# Design review: a minibinder for an FBP domain-containing protein

The target is an FBP domain-containing protein from Alphaproteobacteria.

Target sequence: MDALCPAEIRAAFPRHERRRVVLPIEPRWAQLDFLGWIHRSGHLGFVVCRTDNGPTGLVLERHVARAPGQRRLMCDICCTLHAQGGVATFTRWNRTQMRARSHMLCADLRCSLYVRELIKTDCIQMAETITRGEKIARLNDNMRRFLGTMTFADGEPKK

Starting binder: QKARFRHEIVSGGKEYEVTATAEDPAKEPLAFRLAKAFIEAFSDAPDEDAKERLFAVMRDALAELSKLSIDSEEDADKFVASFKERLRRAQ

In silico complex, binder last:
């Protein structure tokens, strides 16, 4: 993705959430489809993605999945399989609409690096017949859907 | 003055939904506290049968909450603690 300066990153978030945002250290922008990082507390994740309407930032509540045994979990965005501790549940709240939405994602939000094989996984991945370029396209499609869901842009709840 | 709480979870390409009636939308309702505990249990669920049991516990707890008058933080804390134990047993 094209680089964002620190001011652009912070401005991507809603004003009332900006003070919770701690900026990431020197992203390698050429390797990223979206910018994702974890707050040092481990309880928050941050996502910034370029959209047709400019950069959009999300603050997400994070809970690392404590998958018992040898269970593997899959990220909803990049489809990478992870063992214990590799997936977290990320939740966004909309108190005005009385709604919450959750997705299971890579616990470190480094989806772009996993699909590019720039970082190692802790378990064997499923063999797929699609190319790396097609996996990146799938990631971007899933990311677009994720943003629509987590911004609550798909409409009001039924009464 | 009631508002409906709605929680949507996407996991493994499936969508899950739980709804509840909130007593006061201007406050963080007890339903949000239940939802936070539910997310933790759901994340740790070992299989689909456990997930189904967890949803049944959540539906029952929200139905109970809609019938109760919880007037103190102590009673709210007791309800949440009981709910967490029910989730643990359902896993």
């Amino acid at each position: 993705m094209d680089a964002l300066c620190p001011a652009e990153i912070r401005a991507a978030f809603p004003r009332h959430e900006r003070r919770r945002v701690v900026l990431p250290i020197e992203p390698r922008w050429a390797q990223l489809d979206f910018l994702g990082w974890i707050h040092r507390s481990g309880h928050l994740g941050f996502v910034v993605c370029r959209t047709d309407n400019g950069p959009t930032g999300l603050v997400l509540e994070r809970h690392v999945a404590r998958a018992p045994g040898q269970r593997r979990l899959m990220c909803d965005i990049c489809c990478t399989l992870h063992a214990q501790g590799g997936v977290a549940t990320f939740t966004r709240w909309n108190r005005t609409q009385m709604r919450a939405r959750s997705h299971m994602l890579c616990a470190d939000l480094r989806c772009s690096l996993y699909v590019r094989e720039l970082i190692k996984t802790d378990c064997i991945q499923m063999a797929e017949t699609i190319t790396r370029g097609e996996k990146i396209a799938r990631l971007n499609d899933n990311m677009r859907r994720f943003l629509g869901t987590m911004t609550f842009a798909d409409g009001e709840p039924k009464k | 003055q009631k508002a409906r709480f709605r929680h949507e979870i996407v996991s493994g390409g499936k969508e899950y939904e739980v709804t509840a009636t909130a007593e006061d939308p201007a406050k963080e309702p007890l339903a949000f506290r239940l939802a936070k505990a539910f997310i933790e249990a759901f994340s740790d669920a070992p299989d689909e049968d456990a997930k189904e049991r967890l949803f049944a516990v959540m539906r029952d707890a929200l139905a109970e909450l809609s019938k109760l008058s919880i007037d103190s933080e102590e009673d709210a804390d007791k309800f949440v603690a009981s709910f967490k134990e029910r989730l643990r047993r359902a896993q």

All structures here were predicted, and every binding outcome was computed from them rather than measured.

## 1. F5Q, R6M, I39M and E40P

From what the model says, F5Q, R6M, I39M and E40P together likely diminished binding greatly. In the binder's first strand, F5 had rested against target M98, and R6 had paired backbones with M98 and A100. In its first helix, I39 had touched target T89, T91 and W93, and E40 had touched H63. The mutant could not be docked reliably. Proline may have disrupted the helix, but no mutation was isolated.

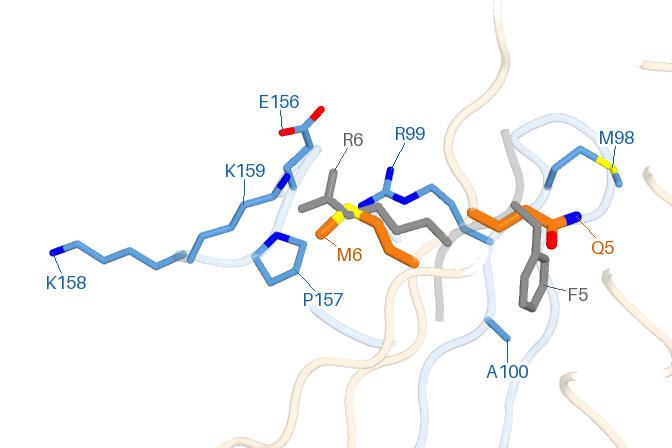
R6M and F5Q near target M98, R99 and A100, with old side chains gray, new ones orange and target residues blue. Each close-up shows one of several predicted models, with close polar atoms joined by dashes; a bond that most other predictions lack is treated as absent in the text.

## 2. R6S

Where R6S was made, predicted affinity was roughly preserved. Serine kept the backbone hydrogen bonds to target M98 and A100 while removing a positive charge beside target R99. This position apparently contributed mainly through its backbone. The starting design remained the best so far.

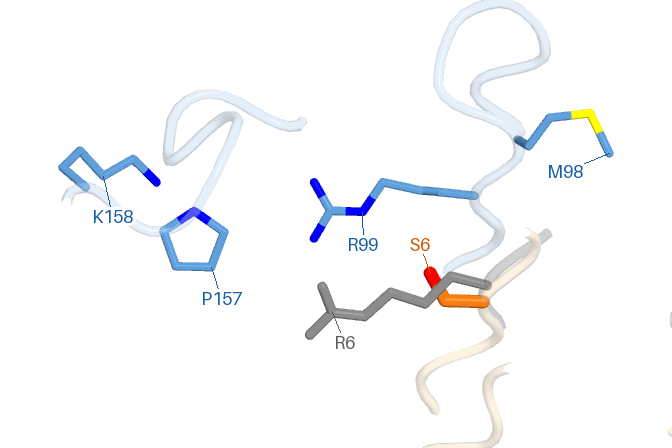
R6S beside target M98, R99, P157 and K158.

## 3. A3R and E40H

Predicted affinity following A3R and E40H turned out much higher. A3 had only grazed target M98, whereas the long arginine lay against it and hydrogen-bonded to the backbone of target R95 and T96. H40 touched target H63, as E40 had. Binder K36 also gained a salt bridge to target E61, and binder I39 shifted from T91 and W93 toward S102. Arginine's reach is a plausible explanation, though the mutations were not separated. Both were carried forward.

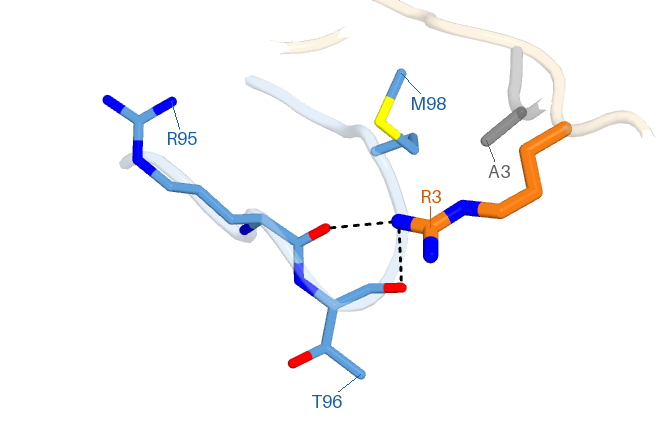
A3R with target R95, T96 and M98.

## 4. P25E and K36R

Carrying P25E and K36R, the binder formed a predicted interaction far weaker than that of the best design so far. Helix position 25 had no lasting target contact with either residue, and R36 kept the lysine's salt bridge to target E61 and its contact with W93. Binder I39 moved back from S102 to T91 and W93, but the contacts do not explain so large a loss. Neither mutation was kept.

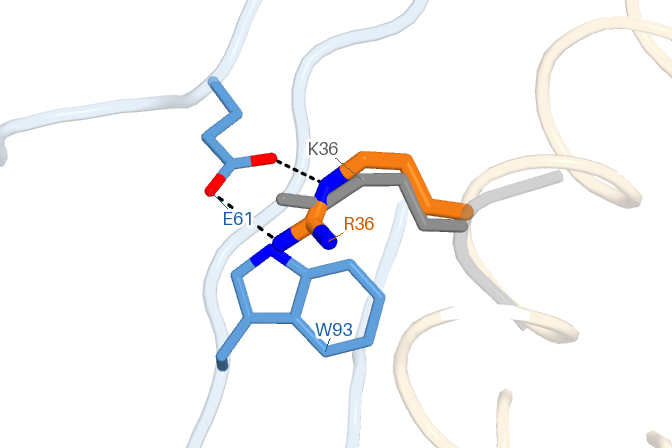
K36R with target E61 and W93.

## 5. H7A and F32E

For the H7A and F32E mutant, predicted affinity fell sharply relative to the best design so far. In the strand, H7 had touched target A100 and hydrogen-bonded to S102; alanine only brushed A100. In the helix, F32 had nestled against target W93, R95 and M98; glutamate kept W93 and formed a salt bridge with R95 but lost M98. The new ion pair seemingly could not replace the lost contacts, and the mutant was dropped.

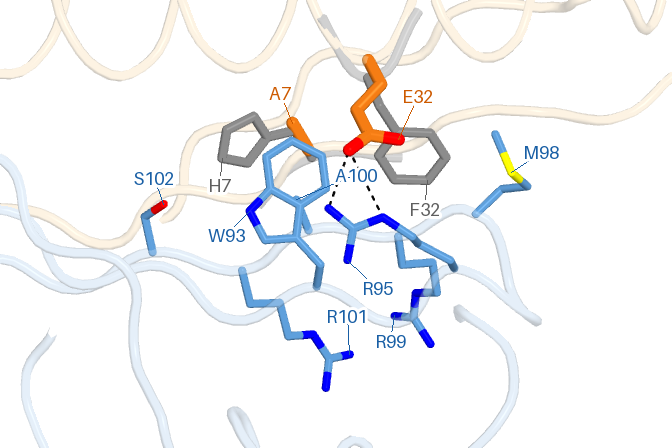
F32E and H7A near target W93, R95, M98, A100 and S102.

## 6. G12N and F32Q

The G12N and F32Q pair is worth a look, because it severely impaired predicted binding. Loop position 12 stayed at the fringe, near target D76. Q32 touched target W93 and hydrogen-bonded to R95 but lost M98, while binder R3 lost its hydrogen bonds to the target backbone. Even an uncharged polar side chain seemed a poor substitute for the ring, although G12N may have contributed. Both were discarded.

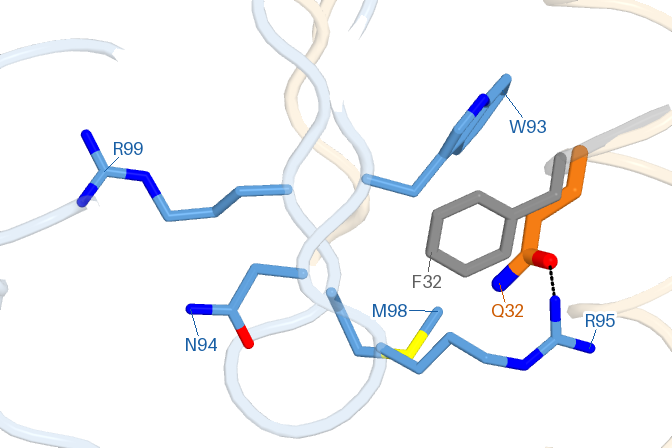
F32Q with target W93, R95 and M98.

## 7. I9V

According to the model, I9V likely diminished binding. Both side chains touched target S102, and both suit a strand, so the contacts offer no clear explanation. Valine is one carbon smaller and may have filled the space less well. I9 was retained.

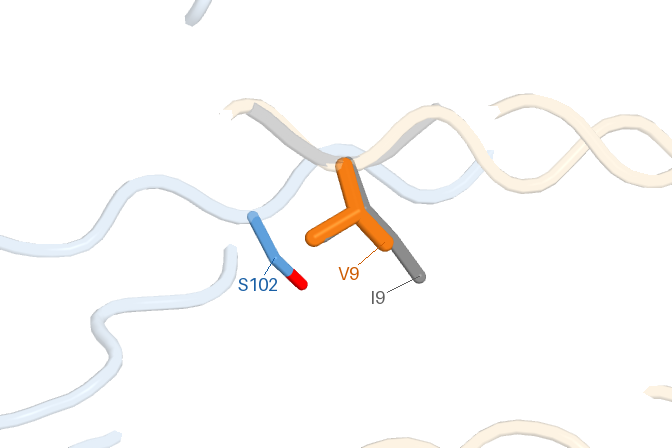
I9V beside target S102.

## 8. V10G and A35P

Where V10G and A35P were made, predicted affinity dropped steeply. V10 had paired backbones with target S102 and touched D76 and H103, while A35 had sat against target W93. No dependable binding pose emerged. Glycine can loosen a strand and proline can break a helix, so either could have been responsible. Neither was kept.

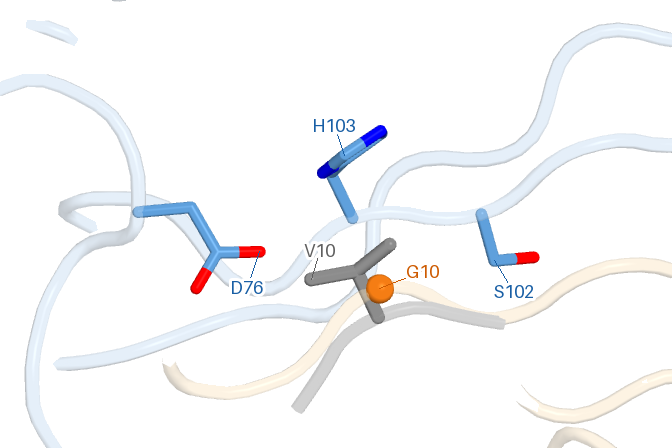
V10G near target D76, S102 and H103.

## 9. F5M and E8S

Modelled affinity after F5M and E8S turned out much lower. M5 still touched target M98. S8 kept the backbone pairing with target A100 and S102 but lost glutamate's salt bridges to R99 and R101, along with its packing against R101. This suggested that those arginines favor an acidic partner, although losing the F5 ring may also have mattered. The mutant was set aside.

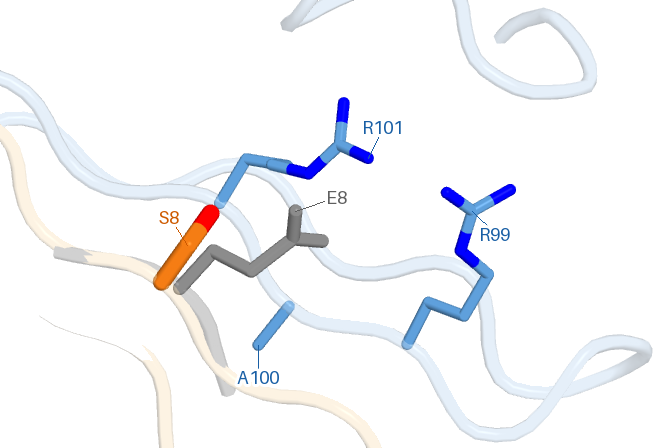
E8S with target R99, A100 and R101.

## 10. R3Y, R4H, E8Y and D47E

With R3Y, R4H, E8Y and D47E, the binder's predicted interaction was far weaker than that of the best design so far. Y3 still touched target M98 but lost the hydrogen bonds to R95 and T96. Y8 lay against target R101 but could form no salt bridge. Positions 4 and 47 remained peripheral, so the lost polar contacts were the likelier cause. None was carried forward.

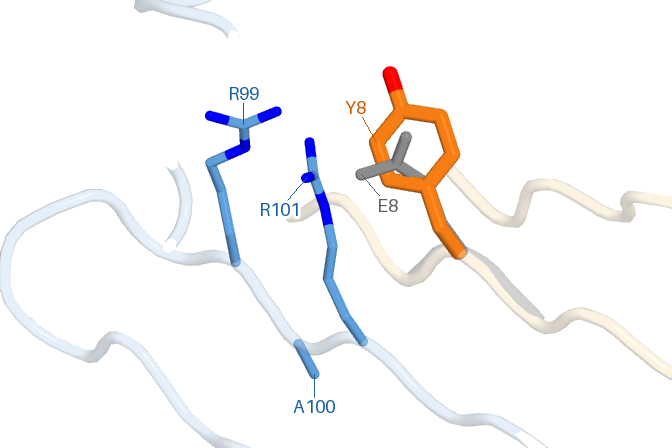
E8Y with target R99, A100 and R101.

## 11. R3K, R6N, E8R and V10L

For the R3K, R6N, E8R and V10L mutant, computed affinity fell. K3 lost the hydrogen bonds to the target backbone, and R8 placed a positive charge beside target R99 and R101. There were also gains: R8 formed a salt bridge with target D154, N6 hydrogen-bonded to R101, and L10 extended the backbone pairing to M104. These may have softened the loss, but the best design so far stood.

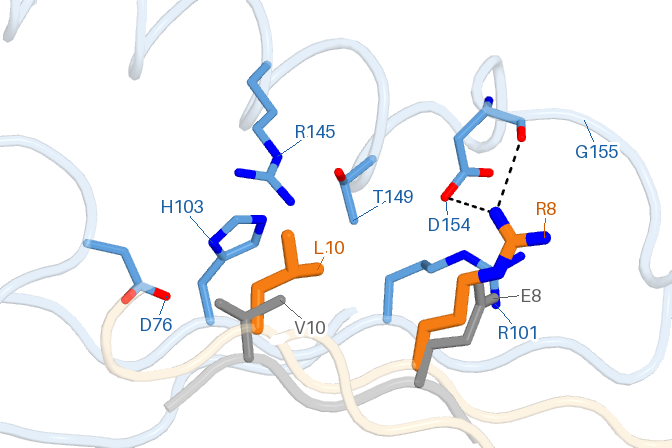
E8R and V10L near target R101, H103, R145 and D154.

## 12. E8Q and I9V

The E8Q and I9V pair deserves attention, because it greatly impaired predicted binding. V9 still touched target S102. Glutamine, similar in shape to glutamate but neutral, hydrogen-bonded to target R101 and lost the salt bridges. Since I9V alone had cost less, removing the charge at position 8 probably added to the damage. Neither was kept.

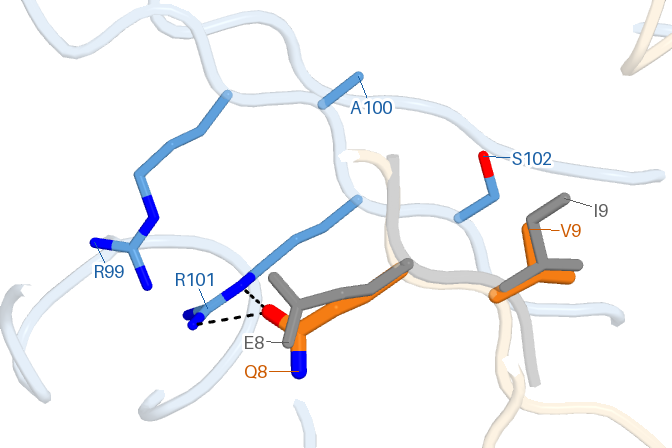
E8Q and I9V with target R99, A100, R101 and S102.

## 13. F32E

By the model's account, F32E likely diminished binding greatly. Glutamate again formed a salt bridge with target R95 and touched W93 while losing M98. With no accompanying mutation, the loss could be assigned to this position, where the surface formed by W93, M98 and the stem of R95 appears to need a large nonpolar partner. F32 stayed.

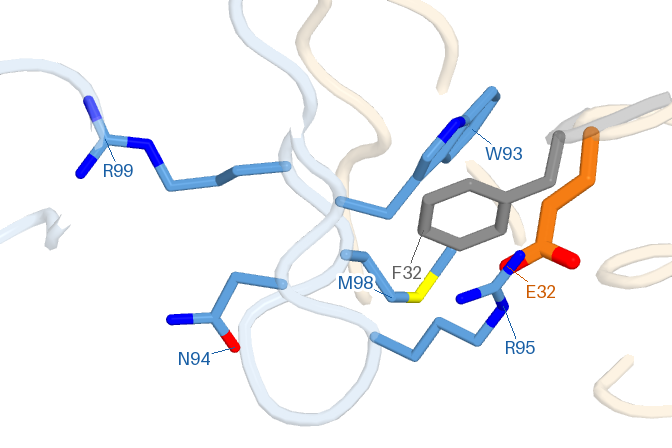
F32E with target W93, R95 and M98.

## 14. P29E

Where P29E was made, predicted affinity climbed. The proline in the first helix had made no lasting target contact, whereas glutamate formed a salt bridge with target R95. Binder R3 lost its hydrogen bond to that residue's backbone. Unlike F32E, this mutation paired with R95 while leaving the aromatic ring in place, which probably explains the difference. It was carried forward.

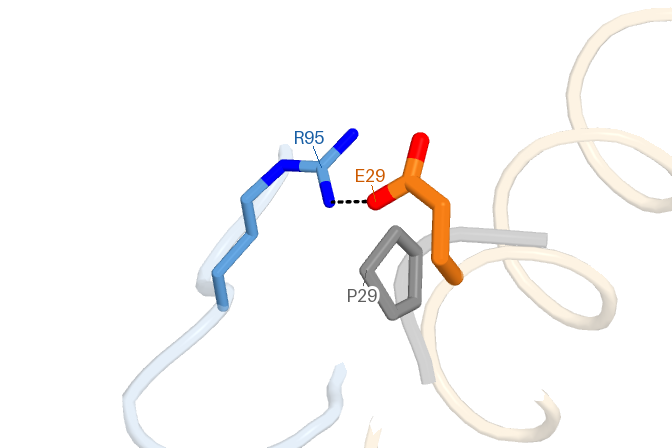
P29E with target R95.

## 15. E8D, V10F, A20F and K36R

Predicted affinity following E8D, V10F, A20F and K36R turned out higher. D8 kept the salt bridge to target R101 but not R99. F10 stayed against target H103, reached T149 and extended the backbone pairing to M104. F20, in the second strand, had no lasting target contact, and R36 kept the bridge to target E61 despite lying near positively charged R95. The broader contact at position 10 may have helped, but no mutation was isolated. All were kept.

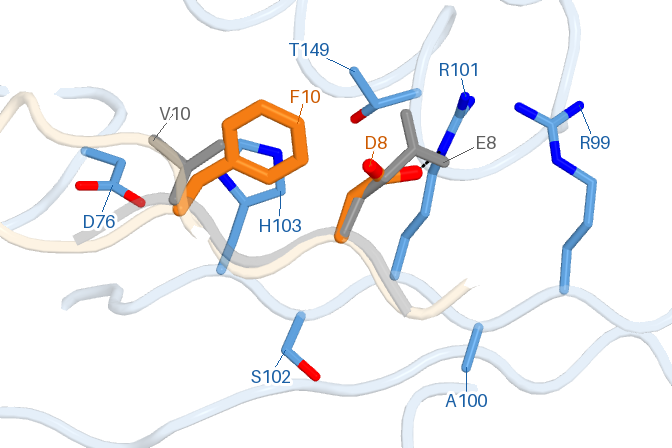
E8D and V10F near target R99, R101, S102, H103 and T149.

## What the predictions favor

Mutant 15 was the best design overall, with a confidently modelled interface and far better predicted binding than the start. It carried A3R, E8D, V10F, A20F, P29E, K36R and E40H.

Final binder: QKRRFRHDIFSGGKEYEVTFTAEDPAKEELAFRLARAFIHAFSDAPDEDAKERLFAVMRDALAELSKLSIDSEEDADKFVASFKERLRRAQ

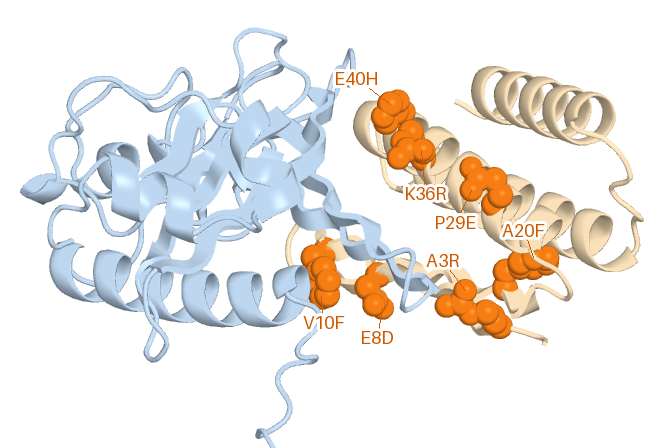
The final complex, with the target pale blue, the binder pale orange and side chains that differ from the start as orange spheres.

The predictions favor a binder strand paired with target M98 to M104 through the backbone of positions 6, 8 and 10. Position 6 tolerated serine. Position 8 appears to want an acid facing target R101, and isoleucine was preferred to valine at 9. Arginine at 3, reaching the target's T96 backbone, and phenylalanine at 10, against H103 and T149, belonged to improved designs, though neither was tested alone.

On the helix, the clearest preferences are phenylalanine at 32, against target W93, R95 and M98, and glutamate at 29, paired with R95. The best design also kept a positive residue at 36 facing target E61.

The predictions argue against polar replacements for F32 and against removing or reversing the charge at 8. Proline within the contact face of the helix and glycine in the pairing strand also look risky, although both appeared only alongside other mutations.